Biochemist: Let's start with the surface the binder covers: the N-terminal end of SdhE, the FAD assembly factor from Hydrogenophilaceae. It is a short tail running into a helix and the turn after it, rich in arginine, with a tryptophan in the middle.
The target, SdhE: MEKGRIRWRCRRALLELDLVFRPFLAEGFDQLSDAELAALDEMLALEDHDLWPMVHGTKPAPRSDWQALIAKIQAAHRRQTQELLGTPGGETNA
The starting binder: MRILSASHRREGGATIFILNVEADGREFTVEFEYADGEIQDVDPFRNGRPVSRKYYMLLDKYVEQMFPVVGFLIRSGNYDADDINAFLAQQ

A model of the two together, with the target as the first chain:
């Protein structure tokens, strides 16, 4: 029940956040340790406006355990984006 | 928040717990996918459609209170709305 509750809290009102969290919820979230889940739950207490700059990468997280979680979330998002765009030869302007 | 009704259905290897609730003057249906001893997903609906993400902040504290309710359903098998609301009032 605790893990399911934290998973629900990863669903965010800000679309950009929700889209970044979704690949991580699909893969990575289930492998989190209890300590990582507790740290994630604390990080998720931030409102979207405060959380997004850290997850986006324009503002550093105030804790190393949060930064490690953000790195995992970012890595899952990059992996999904790479799969959608295919190999590196698929250049676009955007 | 008040529980209006509760039910469940089987969907593959999962049990989907269904709570119809009233919160902030609105009615919502929230589905909880239960498999492997854990809630795997939570899906809120209004008027038969998934709720917009703009409502997630409003719903968050109510959905969190529903996790003990789902636990009560699992442990007791009791889907009576009056008993569920009595349980919820003790939380």
């Amino acid at each position: 029940m605790e893990k399911g509750r934290i998973r629900w809290r990863c669903r965010r009102a800000l679309l950009e956040l929700d889209l970044v969290f979704r690949p991580f919820l699909a893969e990575g979230f289930d492998q989190l340790s209890d300590a990582e889940l507790a740290a994630l739950d604390e990080m998720l207490a931030l409102e979207d406006h405060d959380l997004w700059p850290m997850v986006h990468g324009t503002k550093p997280a105030p804790r190393s355990d949060w930064q490690a979680l953000i790195a995992k979330i970012q890595a899952a998002h990059r992996r999904q984006t790479q799969e959608l765009l295919g190999t590196p030869g698929g250049e676009t302007n955007a | 928040m008040r529980i209006l009704s509760a039910s469940h259905r089987r969907e593959g290897g999962a049990t989907i717990f269904i709570l119809n609730v009233e919160a902030d003057g609105r009615e919502f249906t929230v589905e909880f996918e239960y498999a492997d001893g854990e809630i795997q997903d939570v899906d809120p609906f209004r008027n038969g459609r998934p709720v917009s993400r703009k409502y997630y902040m409003l719903l968050d504290k109510y959905v969190e209170q529903m996790f003990p309710v789902v636990g009560f359903l699992i442990r007791s098998g009791n889907y009576d709305a009056d008993d569920i609301n009595a349980f919820l009032a003790q939380q």

Structural biologist: The target's Trp8 is the hub. Around it sit the binder's Val42 and Pro44 on strand 4, and Tyr56, Asp60, Val63 and Phe67 on helix 1. Glu64 pairs with the target's Arg5 and Arg9, while Arg53 lies along Arg12 to Asp18. At the tail, Glu38 and Ile39 meet Met1 to Gly4. Everything here, poses and binding changes alike, is a model's prediction, not an observation.

Biochemist: Take strand 4 first. Does Gln40Glu damage binding to the target?

Structural biologist: It doesn't; predicted binding is stable, and the baseline stays. Gln40 only grazes the target's Arg7, and Glu40 does the same. The added negative charge probably sits too loosely against the arginine to count for much.

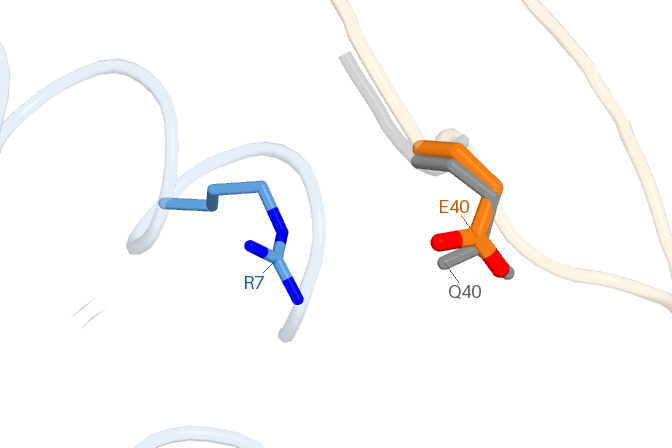
Close-up of Gln40Glu, with the old side chain in gray, the new one in orange and the target's Arg7 in blue. In every panel, a dashed line is a polar contact in that particular model; a bond that most other predictions lack is treated as absent in the text.

Biochemist: Further along that strand, what does Pro44Tyr do to affinity for the target?

Structural biologist: Lowers it, by a large margin in the predictions, so Pro44 stays. The proline rests against the target's Trp8. The model can't place the tyrosine mutant reliably, so there are no new contacts to read. My inference is that the spot suits a compact side chain better than a bulky one.

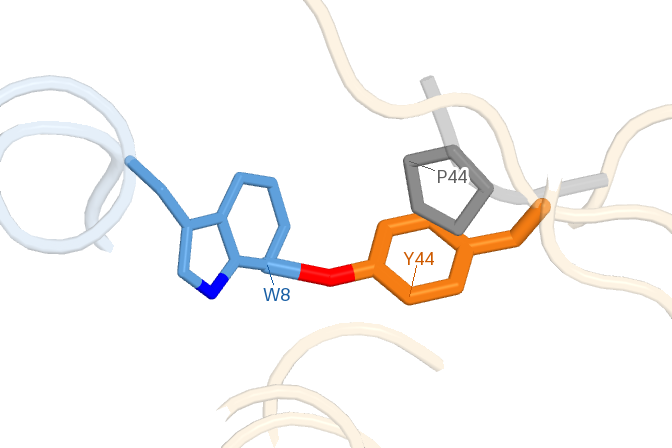
Close-up of Pro44Tyr beside the target's Trp8.

Biochemist: I'm worried Glu38Lys, on the same strand, might wreck binding. Should I be?

Structural biologist: No, it seems to leave predicted binding alone, though it doesn't replace the baseline. Glu38 hydrogen-bonds to the backbone of the target's Met1 and Gly4 and lies against Lys3 and Gly4; Lys38 merely brushes Met1. Elsewhere, Glu64 loses its salt bridge to Arg9, but Ile39 gains a backbone pairing with Gly4, Asp41 reaches Arg7 and Leu59 reaches Trp8. Perhaps those gains offset the losses.

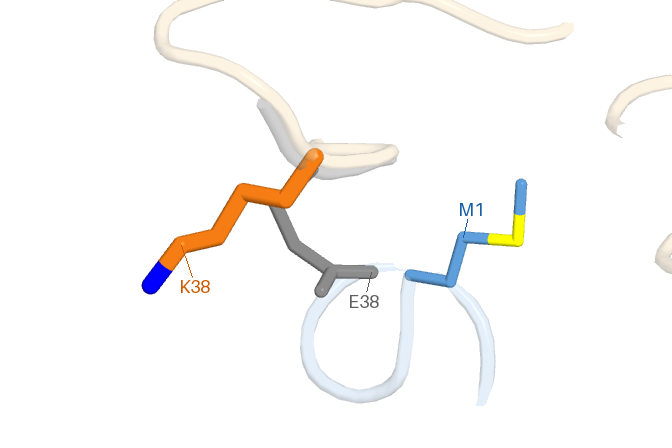
Close-up of Glu38Lys near the target's Met1, with the old binder laid onto the new pose.

Biochemist: On helix 1, does Lys54Arg harm binding?

Structural biologist: It doesn't; the prediction is unchanged, and so is the baseline. Lysine and arginine alike make only slight contact with the target's Ala13. Both are long and positively charged, so little would be expected to shift.

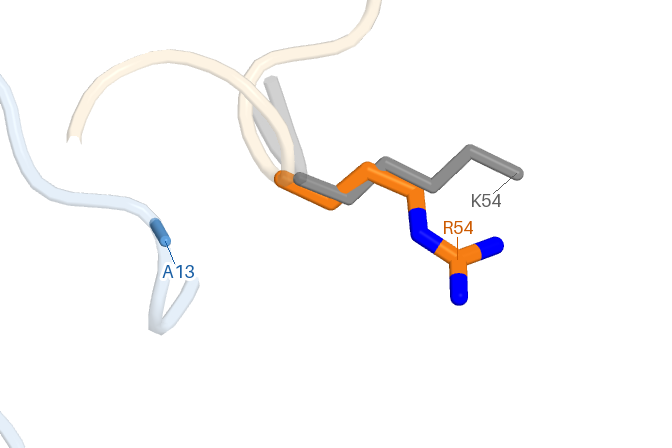
Close-up of Lys54Arg near the target's Ala13.

Biochemist: Back to strand 4. Tell me what Pro44Leu does to affinity.

Structural biologist: Lowers it, plainly though less severely than tyrosine at this position, according to the model. Pro44 is kept. Again the proline's contact with the target's Trp8 is at stake, and again the mutant has no dependable pose. Leucine is greasy too, so greasiness alone doesn't seem to be enough here.

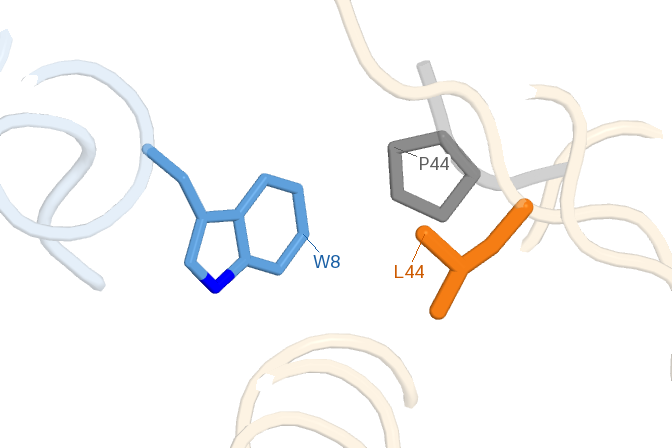
Close-up of Pro44Leu beside the target's Trp8.

Biochemist: Should I be worried that Gln40Val might wreck binding?

Structural biologist: No, predicted binding holds steady, with Gln40 remaining in the baseline. Valine grazes the target's Arg7 much as glutamine does. Neutral, charged or greasy, the side chain here appears to matter little.

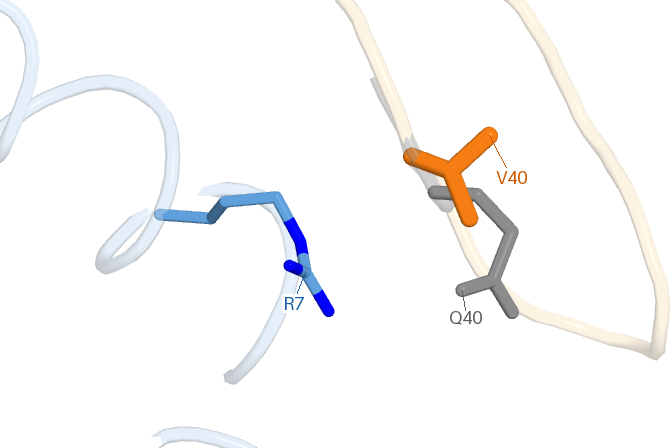
Close-up of Gln40Val near the target's Arg7.

Biochemist: Now Leu59Ser on helix 1. Does it damage binding?

Structural biologist: It does; predicted binding suffers, and Leu59 stays. In the baseline, the leucine has no lasting contact with the target, and the serine mutant isn't placed confidently. The contacts therefore don't explain the loss.

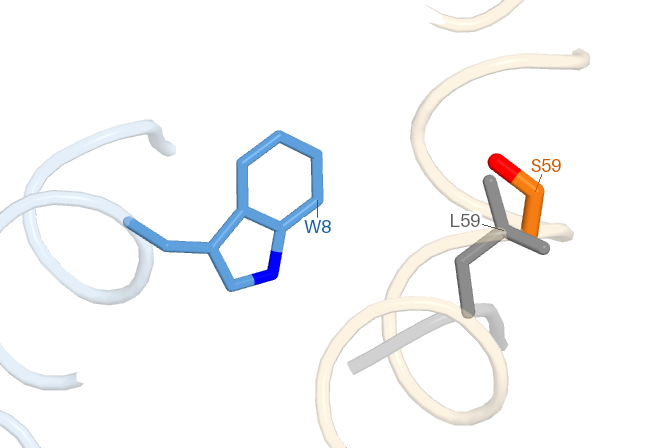
Close-up of Leu59Ser, with the target's Trp8 drawn.

Biochemist: And Asp41Pro, on strand 4: what does that do to affinity?

Structural biologist: Lowers it, and heavily, by the model's reckoning. The baseline keeps Asp41, which lightly touches the target's Arg11. The proline mutant has no trustworthy pose. Proline tends to disrupt strands, which may be the trouble, since this strand runs along the target.

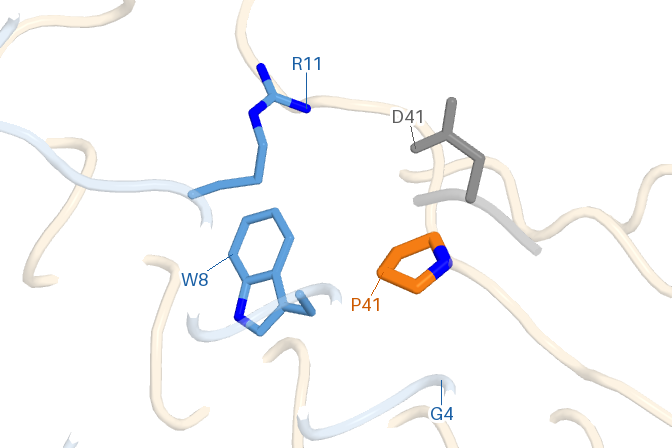
Close-up of Asp41Pro near the target's Gly4, Trp8 and Arg11, with the mutant laid onto the earlier design's pose.

Biochemist: Gly12Arg puts a large charged residue in a loop. Is that a worry?

Structural biologist: No, it's predicted to leave binding alone, and Gly12 remains. Neither glycine nor arginine makes a steady contact with the target, so a neutral result is what one would expect.

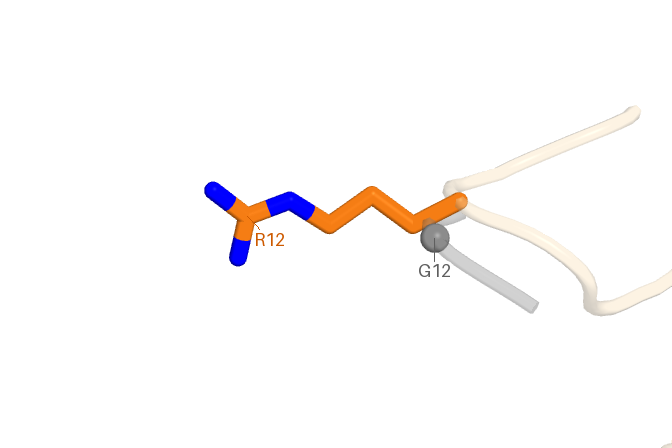
Close-up of Gly12Arg, with no target residue near enough to be drawn.

Biochemist: Return to position 38 on strand 4. Does Glu38Gln damage binding?

Structural biologist: It doesn't; predicted binding improves, and Gln38 joins the baseline. Where Glu38 bonded to the backbone of the target's Met1 and Gly4, Gln38 bonds to the backbone of Lys3. Ile39 trades its packing on Met1 for backbone hydrogen bonds to Glu2 and Gly4, and Asp41 now meets Arg7. Glu64 loses Arg9, and Phe67 loses Met1. A neutral, polar side chain probably suits this stretch of backbone without needing a charge.

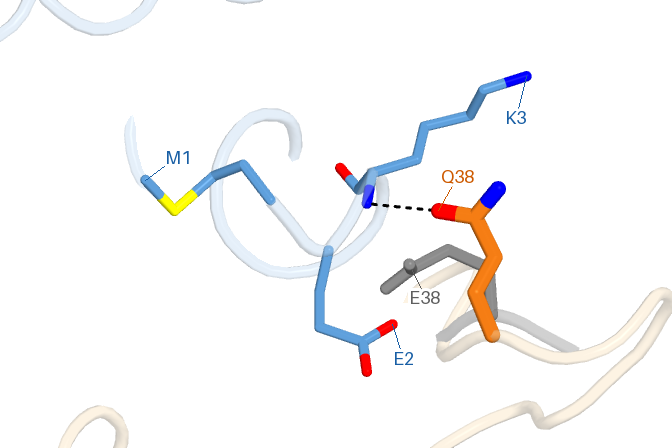
Close-up of Glu38Gln near the target's Met1, Glu2 and Lys3, with the old binder laid onto the new pose.

Biochemist: With Gln38 in place, what does Gln40Glu do to affinity?

Structural biologist: Leaves it unchanged, the model says, so Gln40 stays. Residue 40 now hydrogen-bonds to the target's Arg7 through its own backbone, and that bond survives the substitution. Glu40 does come near the target's Asp30, a like charge, but with no visible penalty.

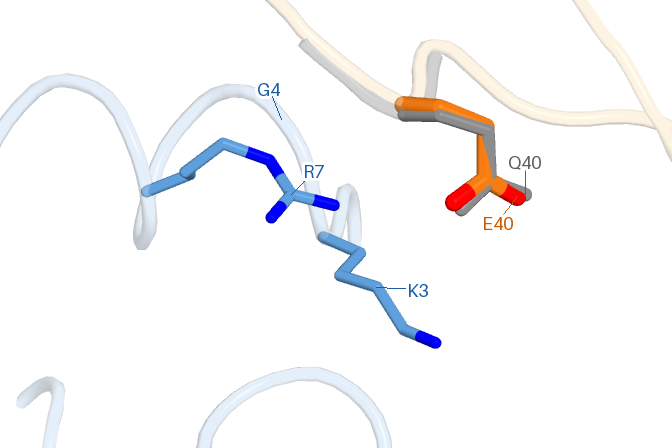
Close-up of Gln40Glu near the target's Lys3, Gly4 and Arg7.

Biochemist: Tyr56Phe, on helix 1, removes one hydroxyl. Should I worry about it?

Structural biologist: Yes, binding is predicted to worsen, and Tyr56 is retained. The phenylalanine still stacks on the target's Trp8 and Arg11 but loses Arg12. Ile39 gives up its backbone bonds to Glu2 and Gly4 and returns to Met1, while Arg53 leaves Arg12 and gains a salt bridge to Asp18. With gains and losses mixed, the contacts don't settle the cause.

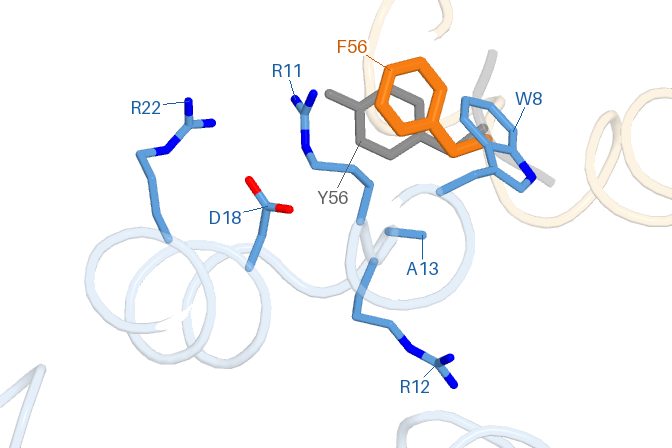
Close-up of Tyr56Phe, with the target's Trp8, Arg11, Arg12, Ala13, Asp18 and Arg22 drawn.

Biochemist: Next, a double mutant on helix 1, Asp60Ser + Pro68Asp. Does it damage binding?

Structural biologist: It doesn't; binding improves greatly in the predictions, and both substitutions enter the baseline. Ser60 keeps the hydrogen bond Asp60 made to the target's Trp8, and residue 68 has no steady contact before or after. Arg53 changes most: it swaps packing for a hydrogen bond to the backbone of Arg12 and a salt bridge to Asp18, despite lying near the like-charged Arg11. That may contribute, but the two substitutions can't be credited separately.

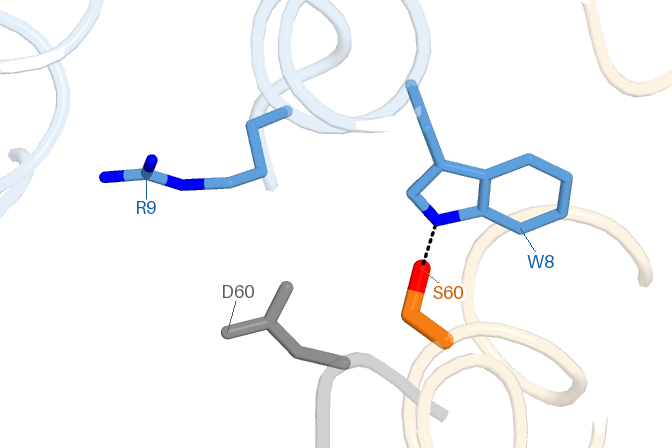
Close-up of Asp60Ser near the target's Trp8 and Arg9.

Biochemist: On that new baseline, what does Tyr56Phe do to affinity?

Structural biologist: Raises it, in the model's estimate, so Phe56 is carried forward. The tyrosine's hydrogen bond to the backbone of the target's Trp8 disappears, yet the ring still packs on Trp8 and Arg11. Arg53 also moves away from Arg11. The aromatic ring seems to matter more than the hydroxyl here, but the same substitution was unfavorable before residues 60 and 68 changed, so its value depends on its surroundings.

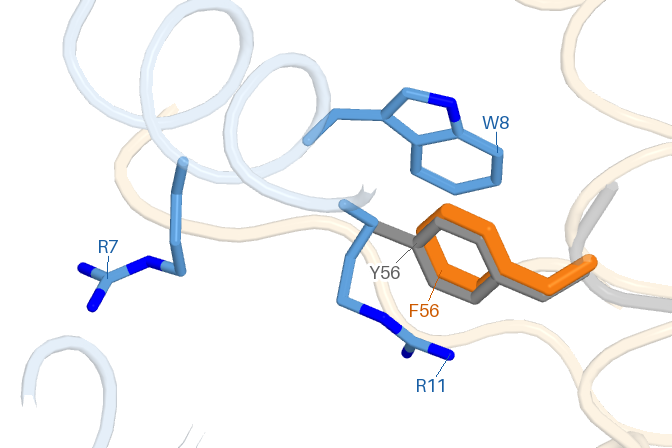
Close-up of Tyr56Phe near the target's Arg7, Trp8 and Arg11.

Biochemist: I'm wondering about Ser60Met, one turn along the helix. Might it wreck binding?

Structural biologist: Yes, it's predicted to weaken binding severely, and Ser60 stays. Methionine packs on the target's Trp8 and Arg11 but gives up the serine's hydrogen bond to Trp8, and Glu64 no longer packs on Arg5. Aspartate and serine both make that polar contact; methionine's greasy side chain can't readily replace it.

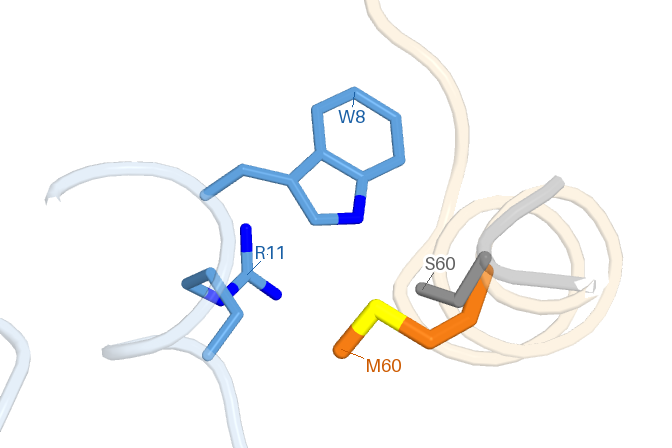
Close-up of Ser60Met near the target's Trp8 and Arg11.

Biochemist: Then another pair on helix 1, Val63Ile + Glu64Gln. Does it damage binding?

Structural biologist: It does; predicted binding suffers, and neither substitution is kept. Ile63 still packs on the target's Trp8, as valine did. Gln64 just skims Arg5, where Glu64 had a salt bridge. Losing that charge pairing is a plausible cause, but the pair was tried only together.

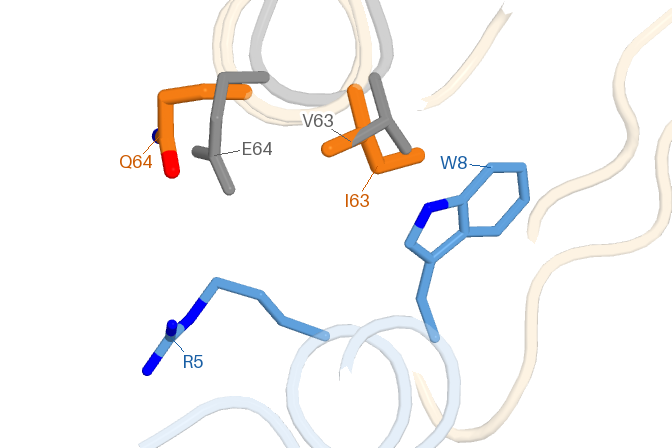
Close-up of Val63Ile + Glu64Gln near the target's Arg5 and Trp8.

Biochemist: So which design comes out best overall?

Structural biologist: The one carrying Glu38Gln, Tyr56Phe, Asp60Ser and Pro68Asp, predicted to bind far better than the start.
The best design: MRILSASHRREGGATIFILNVEADGREFTVEFEYADGQIQDVDPFRNGRPVSRKYFMLLSKYVEQMFDVVGFLIRSGNYDADDINAFLAQQ

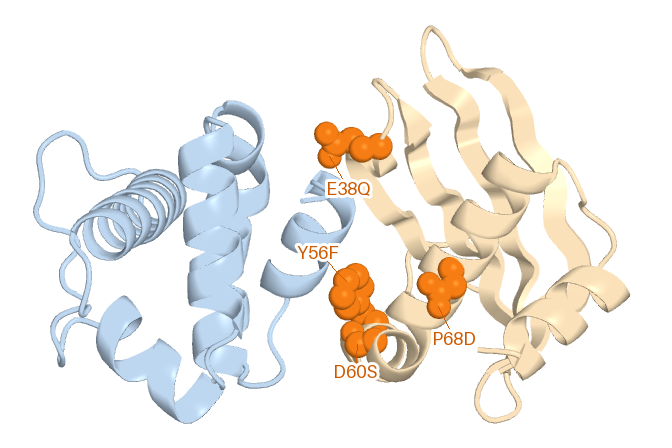
The whole final complex, with the target in pale blue, the binder in pale orange and the side chains that differ from the start as orange spheres.

Biochemist: What does this target want from a binder, then?

Structural biologist: The predictions favor a snug, mostly greasy pocket around the target's Trp8: Val42, Pro44, Leu59 and Val63, with an aromatic at 56. Phenylalanine is preferred there in the final setting, tyrosine in an earlier one. Position 60 wants a small polar residue that can bond to Trp8, not methionine. Position 44 is best left as proline, since leucine and tyrosine both fared worse.

Biochemist: And the charged part?

Structural biologist: Acids facing the arginines look useful: Asp41 toward Arg7 and Glu64 toward Arg5, though the evidence on Glu64 comes from a double mutant. Arg53 complements that by reaching Asp18. Along the tail, glutamine at 38 is favored over glutamate or lysine, and proline at 41 is one to avoid. Positions 12, 40 and 54 tolerated everything tried, so they offer freedom rather than affinity.